The target is a DUF1836 domain-containing protein, modelled here from a sequence that may cover only one domain. Its binding site combines a largely nonpolar helical face with a neighbouring patch of loops and helix ends.

Target sequence: MKKIARSLAGLHLPRYQELPQMGLYLEQTATYINEALAPLENVHLTSSMVSNYVKHDLIASPKKKLYSRQQIAELVFIAVSKNVLSLADLCEALKLQRSNYDTETAYNYMVDELENVLAYVFGFKGELTDVGHEHGEYEYGEYKTMLRNVIMTVSYKVYLDKYFAQFTGQEEE

The starting design is a 70-residue minibinder: VAFTLRAIVEFVAEVEELLRELDDGDEDEEELRARALALLIDFYERLGRSDEEFFRRRRRRDRRSRRRRR

Predicted complex (target, then binder):
Amino acid sequence: MKKIARSLAGLHLPRYQELPQMGLYLEQTATYINEALAPLENVHLTSSMVSNYVKHDLIASPKKKLYSRQQIAELVFIAVSKNVLSLADLCEALKLQRSNYDTETAYNYMVDELENVLAYVFGFKGELTDVGHEHGEYEYGEYKTMLRNVIMTVSYKVYLDKYFAQFTGQEEE
Amino acid sequence: VAFTLRAIVEFVAEVEELLRELDDGDEDEEELRARALALLIDFYERLGRSDEEFFRRRRRRDRRSRRRRR
């Protein structure tokens, strides 16, 4: 096992049912997401970024300043994907997700896929498998195909970031 | 629309090839690192240009909306 893989050993990302049921304020939302994604390094949101996503209609406005479980799930997808998708394509990806799946289904699939691909890329498993398929349906529809490509890119980006961090080894936080 | 998807496919293919070369050959590891860094730089420069255009278009629309609503 490579040295850079140790930081991801035992990685667990929260599933939709594990996300906060009570709404979170803006700062709490960013903190929650950043803590959940901390093992990925360089995958984080600022409160300003979250506000901008609302301002530019990527996600719905919070109600009474509280971000719901559904909004948190979409923000996790944005946090994961923003380093590899343009903002225009993030908008299109969210539209595609919403038109094909409810938020809980899409979110759990995304998290399962991310853990699956990271395990492959970092060498915890020898082959890349399908997530959530049970009876050999070949309905890699437009959404699942897009998501697999995004998650592969994210996972290789995470790998390269950790690979290069080995050699700078200095003020890196 | 098609930019990020195409860039993604190209990026993944290039990284997979580079990692394969690391495993197979005894190419100079420093040269392979330089190639990997160049891939990252090129990818993010292209992504950054796309995001700048996104914000420019949104700012123009916001100005029009404010004038209409005054």

Binder helix 1 lies along the target's N149 to L160, while helix 2 runs from the target's F164 past its N83–S86 loop to its H56. Each candidate is compared with the template, the best design so far. All structures and outcomes are computed, with each predicted complex judged at its interface, and none is measured.

The first candidate, F11→H in helix 1 with F54→L in helix 2, scores below the template. The binder's F11 rests on the target's T153, and F54 sits among the target's H56, L87, A88 and C91. A more polar ring and a smaller side chain may both weaken nonpolar contact, but the candidate's placement is too uncertain to show this.

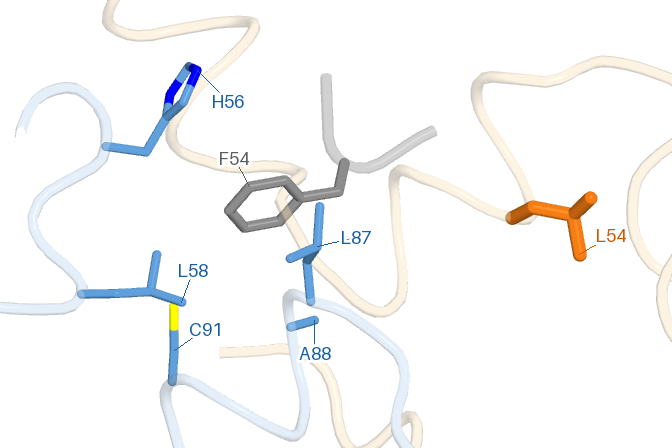
F54→L laid onto the earlier pose near target H56, L87, A88 and C91, with the old side chain gray, the new one orange and target residues blue. In every panel, a dashed line is a polar contact in that particular model; the text counts only contacts that most of the models share.

E16→F in helix 1, with L47→Y and R58→K in helix 2, is predicted to be damaging. In the template, E16 hydrogen-bonds to the target's Y156, L47 lies against its N83–S86 loop, and R58 bonds to the backbone of its H56. Phenylalanine cannot keep the first bond, and tyrosine may crowd the loop, though no reliable complex emerges.

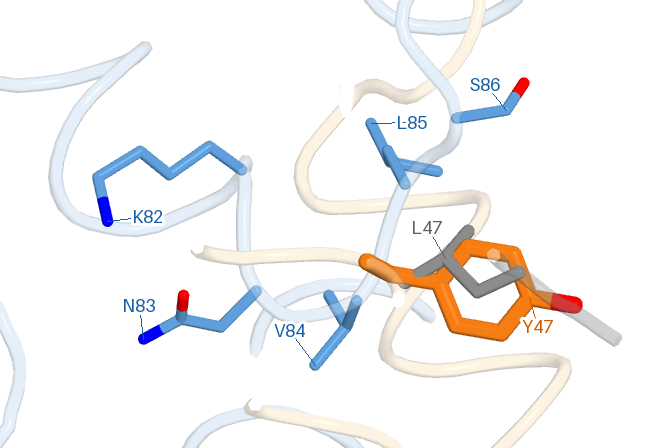
L47→Y laid onto the earlier pose beside target K82 to S86.

E29→F and L37→V, both in helix 2, are together expected to hurt. They remove the glutamate that bonds to the target's Y163 and shorten the leucine that meets its F164. Where the new side chains would sit is unresolved.

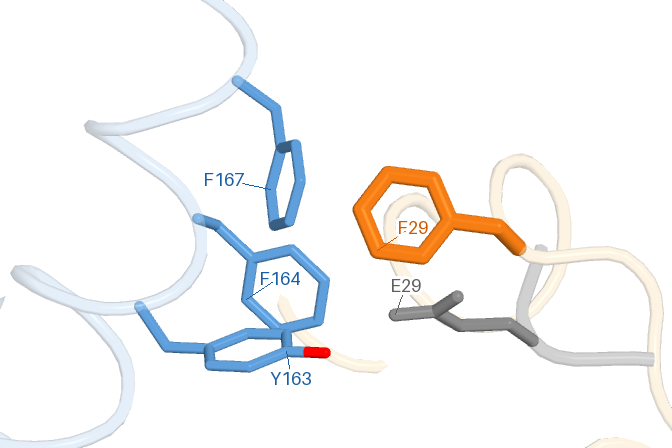
E29→F near target Y163, F164 and F167.

Combining E16→D, E29→V and L37→G gives a candidate that scores below the template, again with an uncertain binding mode. Aspartate may be too short to reach the target's Y156, valine cannot bond to its Y163, and glycine offers its F164 no side chain.

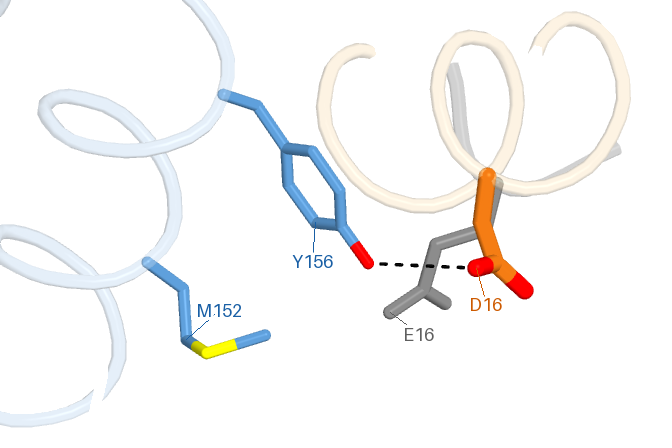
E16→D near target M152 and Y156.

Y44→W with F55→P, both in helix 2, is predicted to be damaging. The original rings contact the target's K157 and its H56 and L87, respectively. No trustworthy placement is found, but proline is a plausible culprit because it lacks the backbone NH that a helix needs.

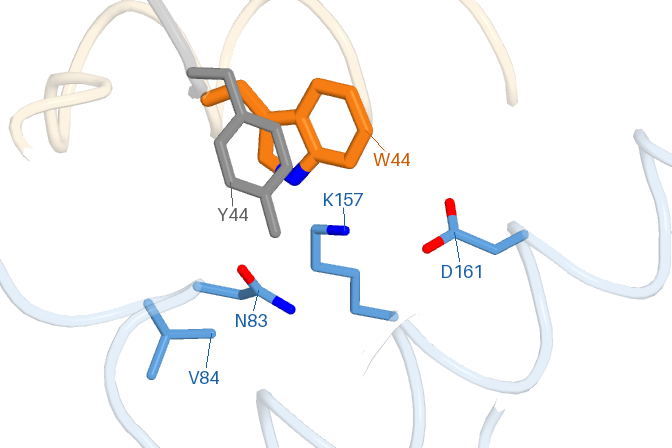
Y44→W near target N83, V84, K157 and D161.

I8→G in helix 1 with G48→A in helix 2 is predicted to be strongly advantageous. I8 presses against the target's N149 and T153, whereas G8 only grazes T153. Removing the branched side chain may let helix 1 settle closer to the target. Position 48 makes no consistent contact before or after, though alanine generally stabilizes a helix better than glycine. Either substitution could be responsible, and both pass into the new template.

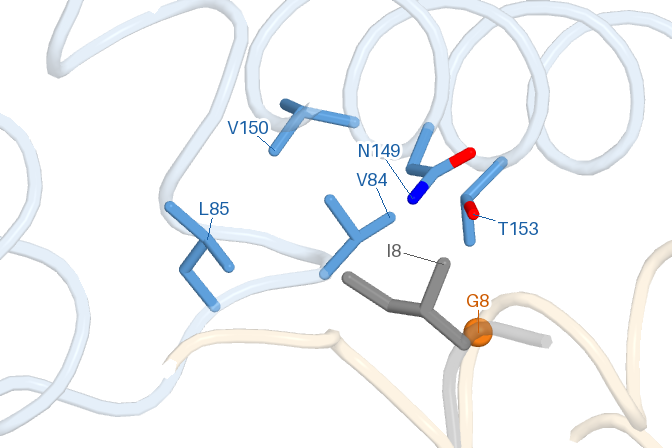
I8→G near target V84, L85, N149, V150 and T153.

V9→S in helix 1 with L37→W in helix 2 scores below this template. Serine turns a faint contact with the target's N149 into a hydrogen bond, and tryptophan engages the target's F164 more fully than leucine does. However, the binder's F11 loses its contact with the target's T153, so the local gains may come at the expense of fit elsewhere.

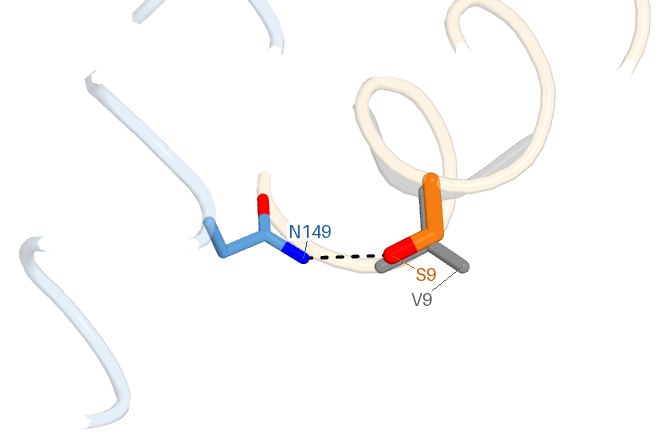
V9→S beside target N149.

V15→T in helix 1, with L47→V and S50→G in helix 2, is expected to hurt. Threonine keeps valine's contacts with the target's Y156 and L160, but brings a hydroxyl to a mostly nonpolar spot. Along the target's loop, V47 retains V84 but no longer reaches L85 or S86, and G50 gives up serine's hydrogen bond to S86. This thinner coverage of the loop is a likely cost.

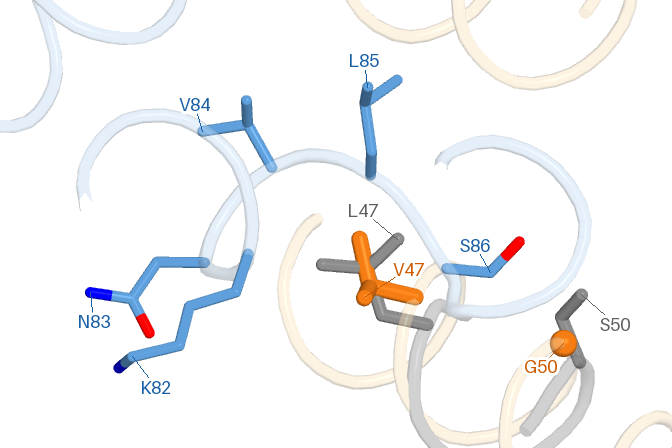
L47→V and S50→G along target K82 to S86.

The candidate carrying V15→Q, L37→Q and F54→N scores far below the template. Each substitution puts a polar amide where a hydrophobic side chain faces the target: at Y156 and L160, loosely at F164, and around L87, respectively. Amides are costly to bury without partners, although the model is too uncertain to locate the problem.

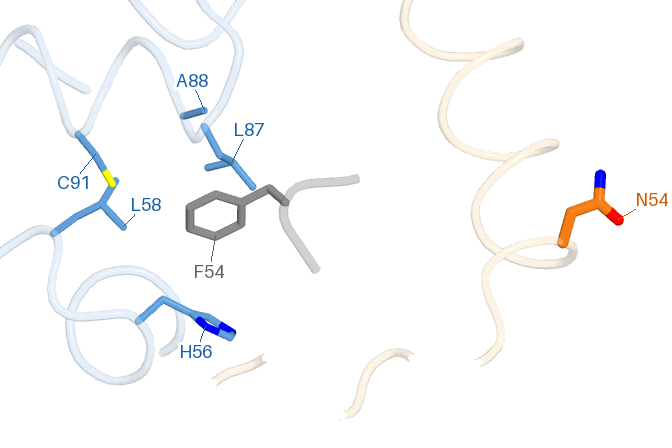
F54→N laid onto the earlier pose near target H56, L87, A88 and C91.

V1→Y at the N-terminus, L5→M in helix 1 and F43→L in helix 2 are together predicted to be advantageous. Y1 brushes the target's E92, where valine has no steady partner. Flexible M5 settles on the target's N149, replacing leucine's weak contacts in that area. L43 keeps the target's V84 but exchanges T153 for K157. Elsewhere, the binder's F3 gains the target's E92 and L96, and its L40 gains K157. The benefit may lie in this wider resettling, and all three substitutions enter the template.

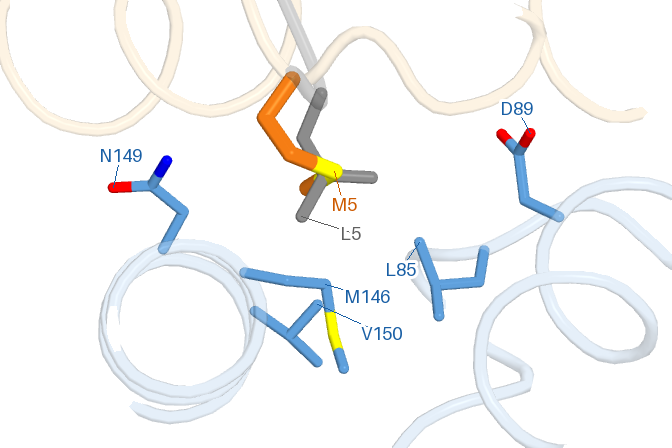
L5→M among target L85, D89, M146, N149 and V150.

Reversing one of them with L43→F, alongside R58→Q, is predicted to be severely damaging. F43 swings from the target's K157 back to T153. Q58 keeps the bond to the target's H56 backbone and adds one to its side chain, but carries no positive charge. At the N-terminus, Y1 moves onto the target's D89 and M146, while F3 leaves E92, L96 and M146. The larger ring may alter how the whole binder sits.

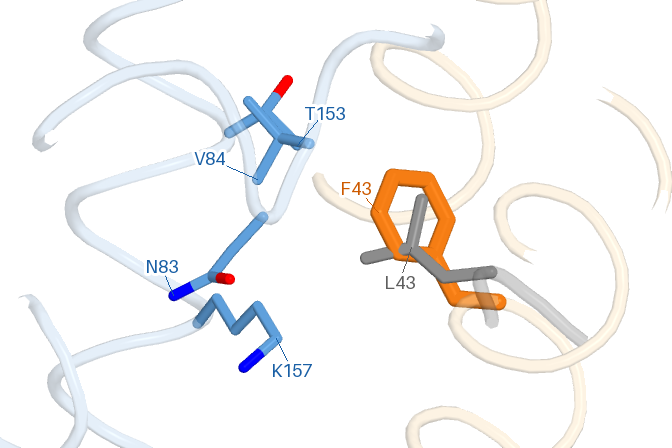
L43→F near target N83, V84, T153 and K157.

F3→S and E21→L in helix 1, with D51→N in helix 2, score below the template. S3 gives up phenylalanine's contacts with the target's E92, A93, L96 and M146, and position 21 stays off the interface. D51 lies against the target's S86 and L87 and bonds to the L87 backbone, whereas N51 turns up at V150 and T153. The binder's S50 also loses its bond to S86, which suggests that helix 2 has slipped from the loop.

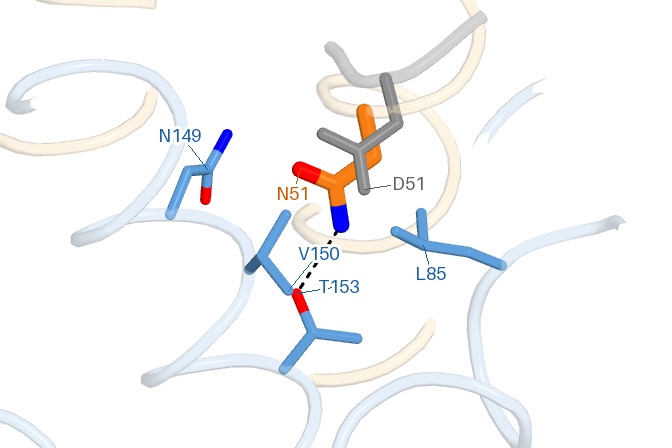
D51→N, with the old binder laid onto the new pose, near target L85, N149, V150 and T153.

F11→M, L40→I and F55→P are together expected to hurt badly. In this template, F11 spans the target's T153, Y156, K157 and L160, and L40 in helix 2 meets its K157, L160 and F164. Reshaping both while putting proline into helix 2 may disturb packing and fold alike, but no dependable pose is available to confirm it.

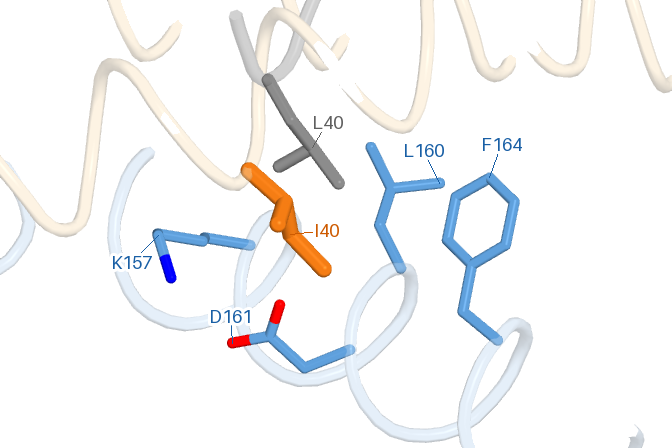
L40→I laid onto the earlier pose near target K157, L160, D161 and F164.

D51→P with F54→L scores far below the template and leaves the binding mode in doubt. Proline cannot make aspartate's bond to the target's L87 backbone and may kink helix 2, while leucine offers less surface to the target's H56, L87, A88 and C91.

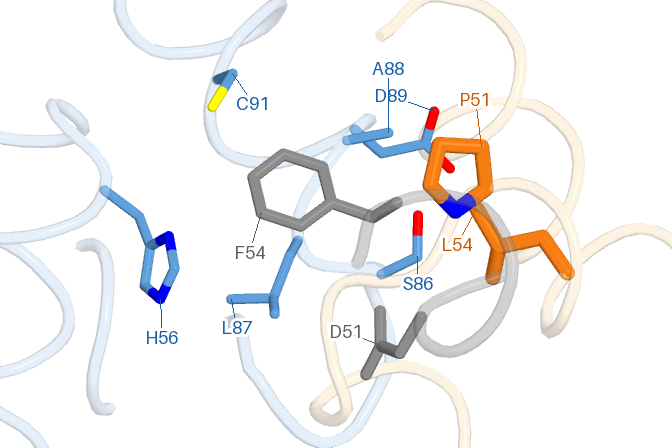
D51→P and F54→L laid onto the earlier pose near target H56, S86 to D89 and C91.

L37→I paired with L43→F is predicted to be highly damaging. I37 makes fuller contact with the target's F164, yet F43 again trades K157 for T153, and the binder's Y1 and F3 rearrange as before. Seeing the same shift with a different partner substitution points to F43, although it is never tested alone.

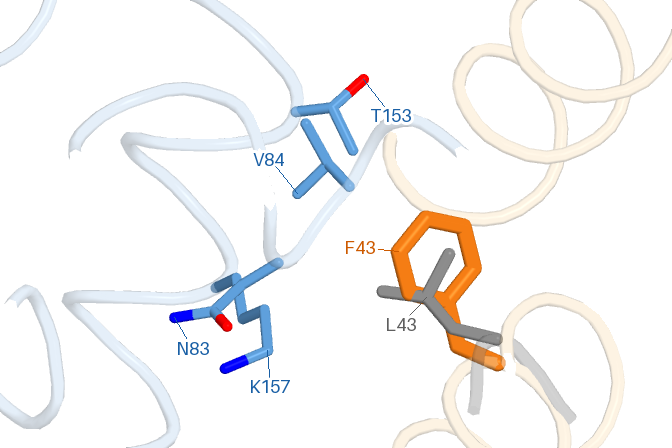
L43→F near target N83, V84, T153 and K157.

F3→R, E16→L and L22→F, all in helix 1, score far below the template. R3 finds no steady partner, F22 only skims the target's Y163, and the binder's M5 loses the target's N149. L16 still touches the target's Y156 but cannot hydrogen-bond to it, a loss that may contribute to the decline.

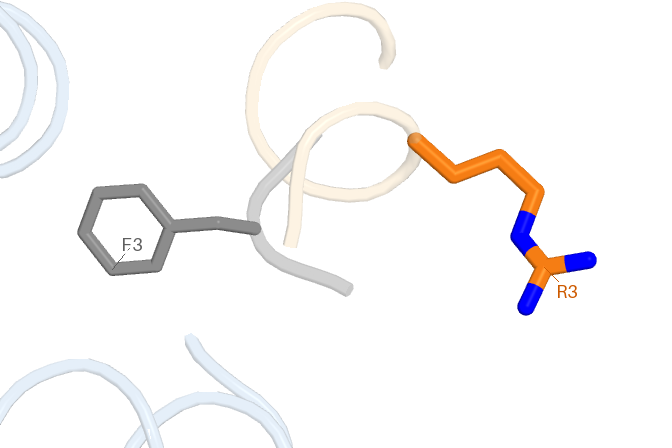
F3→R, with the old binder laid onto the new pose and no target residue close enough to draw.

F3→L with L43→I is predicted to be tolerated, scoring about level with the template, which is kept. L3 leaves the interface, and I43 only lightly contacts the target's N83, V84 and K157. New contacts from the binder's Y1 to the target's M146, and from T4 to D89, may compensate. The F3 ring appears less important than its contacts suggest.

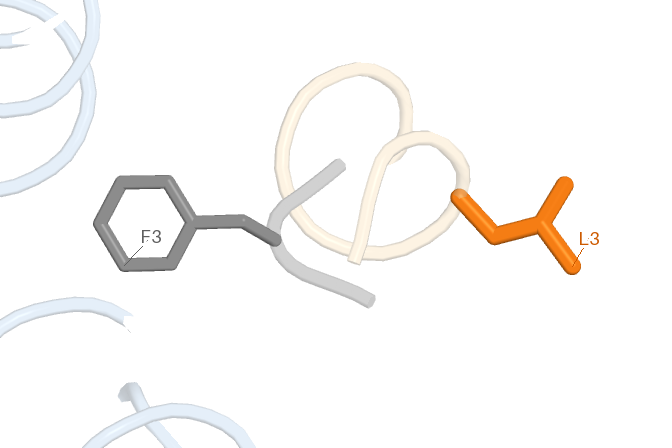
F3→L, with the old binder laid onto the new pose and no target residue close enough to draw.

F3→S with A36→L in helix 2 scores above the template, and both are kept. S3 merely grazes the target's D89, but the binder's A2 now rests on D89 and T4 bonds to the target's S86 backbone. L36 meets the same target residues as alanine, L160 and F164, and probably fills that space better. These gains seem to outweigh contacts lost by the binder's M5, L40 and L43. F3→S also appears in an earlier, lower-scoring candidate, so its company probably matters.

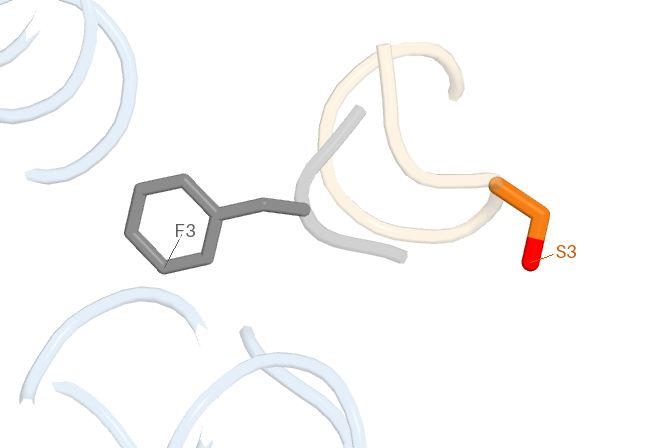
F3→S, with the old binder laid onto the new pose and no target residue close enough to draw.

This candidate is the best overall, carrying V1→Y, F3→S, L5→M, I8→G, A36→L, F43→L and G48→A. It scores far above the starting design, and its interface is predicted with confidence.

Final sequence: YASTMRAGVEFVAEVEELLRELDDGDEDEEELRARLLALLIDLYERLARSDEEFFRRRRRRDRRSRRRRR

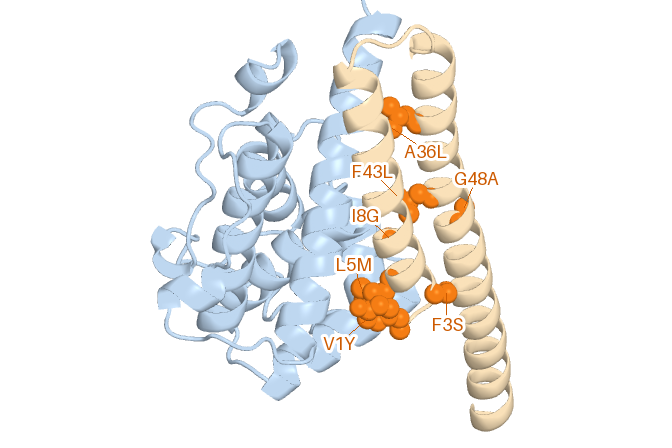
The final complex, with the target pale blue, the binder pale orange and side chains that differ from the start as orange spheres.

Although most substitutions are tested only in groups, the predictions favor a consistent pattern. Along the target's N149–L160 face, they favor glycine at binder position 8, whose backbone bonds to the target's T153 in the final model. Around it lie the nonpolar M5, V9, F11, V12, V15 and L19, with E16 bonding to the target's Y156. Leucines at binder positions 36, 37 and 40 cover the target's L160 and F164, while R33 reaches its Y163.

At the target's N83–D89 stretch, the predictions favor a full-length leucine at binder position 47, flanked by the short hydrogen-bonding side chains of T4, S50 and D51. They also favor the aromatic F54 and F55 against the target's H56 and L87, with R58 forming a salt bridge to its D57. Binder position 3 need not be large, and position 43 appears to suit an aliphatic side chain better than a ring. The changes to avoid are prolines in helix 2, polar replacements at the nonpolar contacts, and trading away the bonds to the target's Y156 and L87. An extra local contact is a poor guide if the rest of the binder shifts when it forms.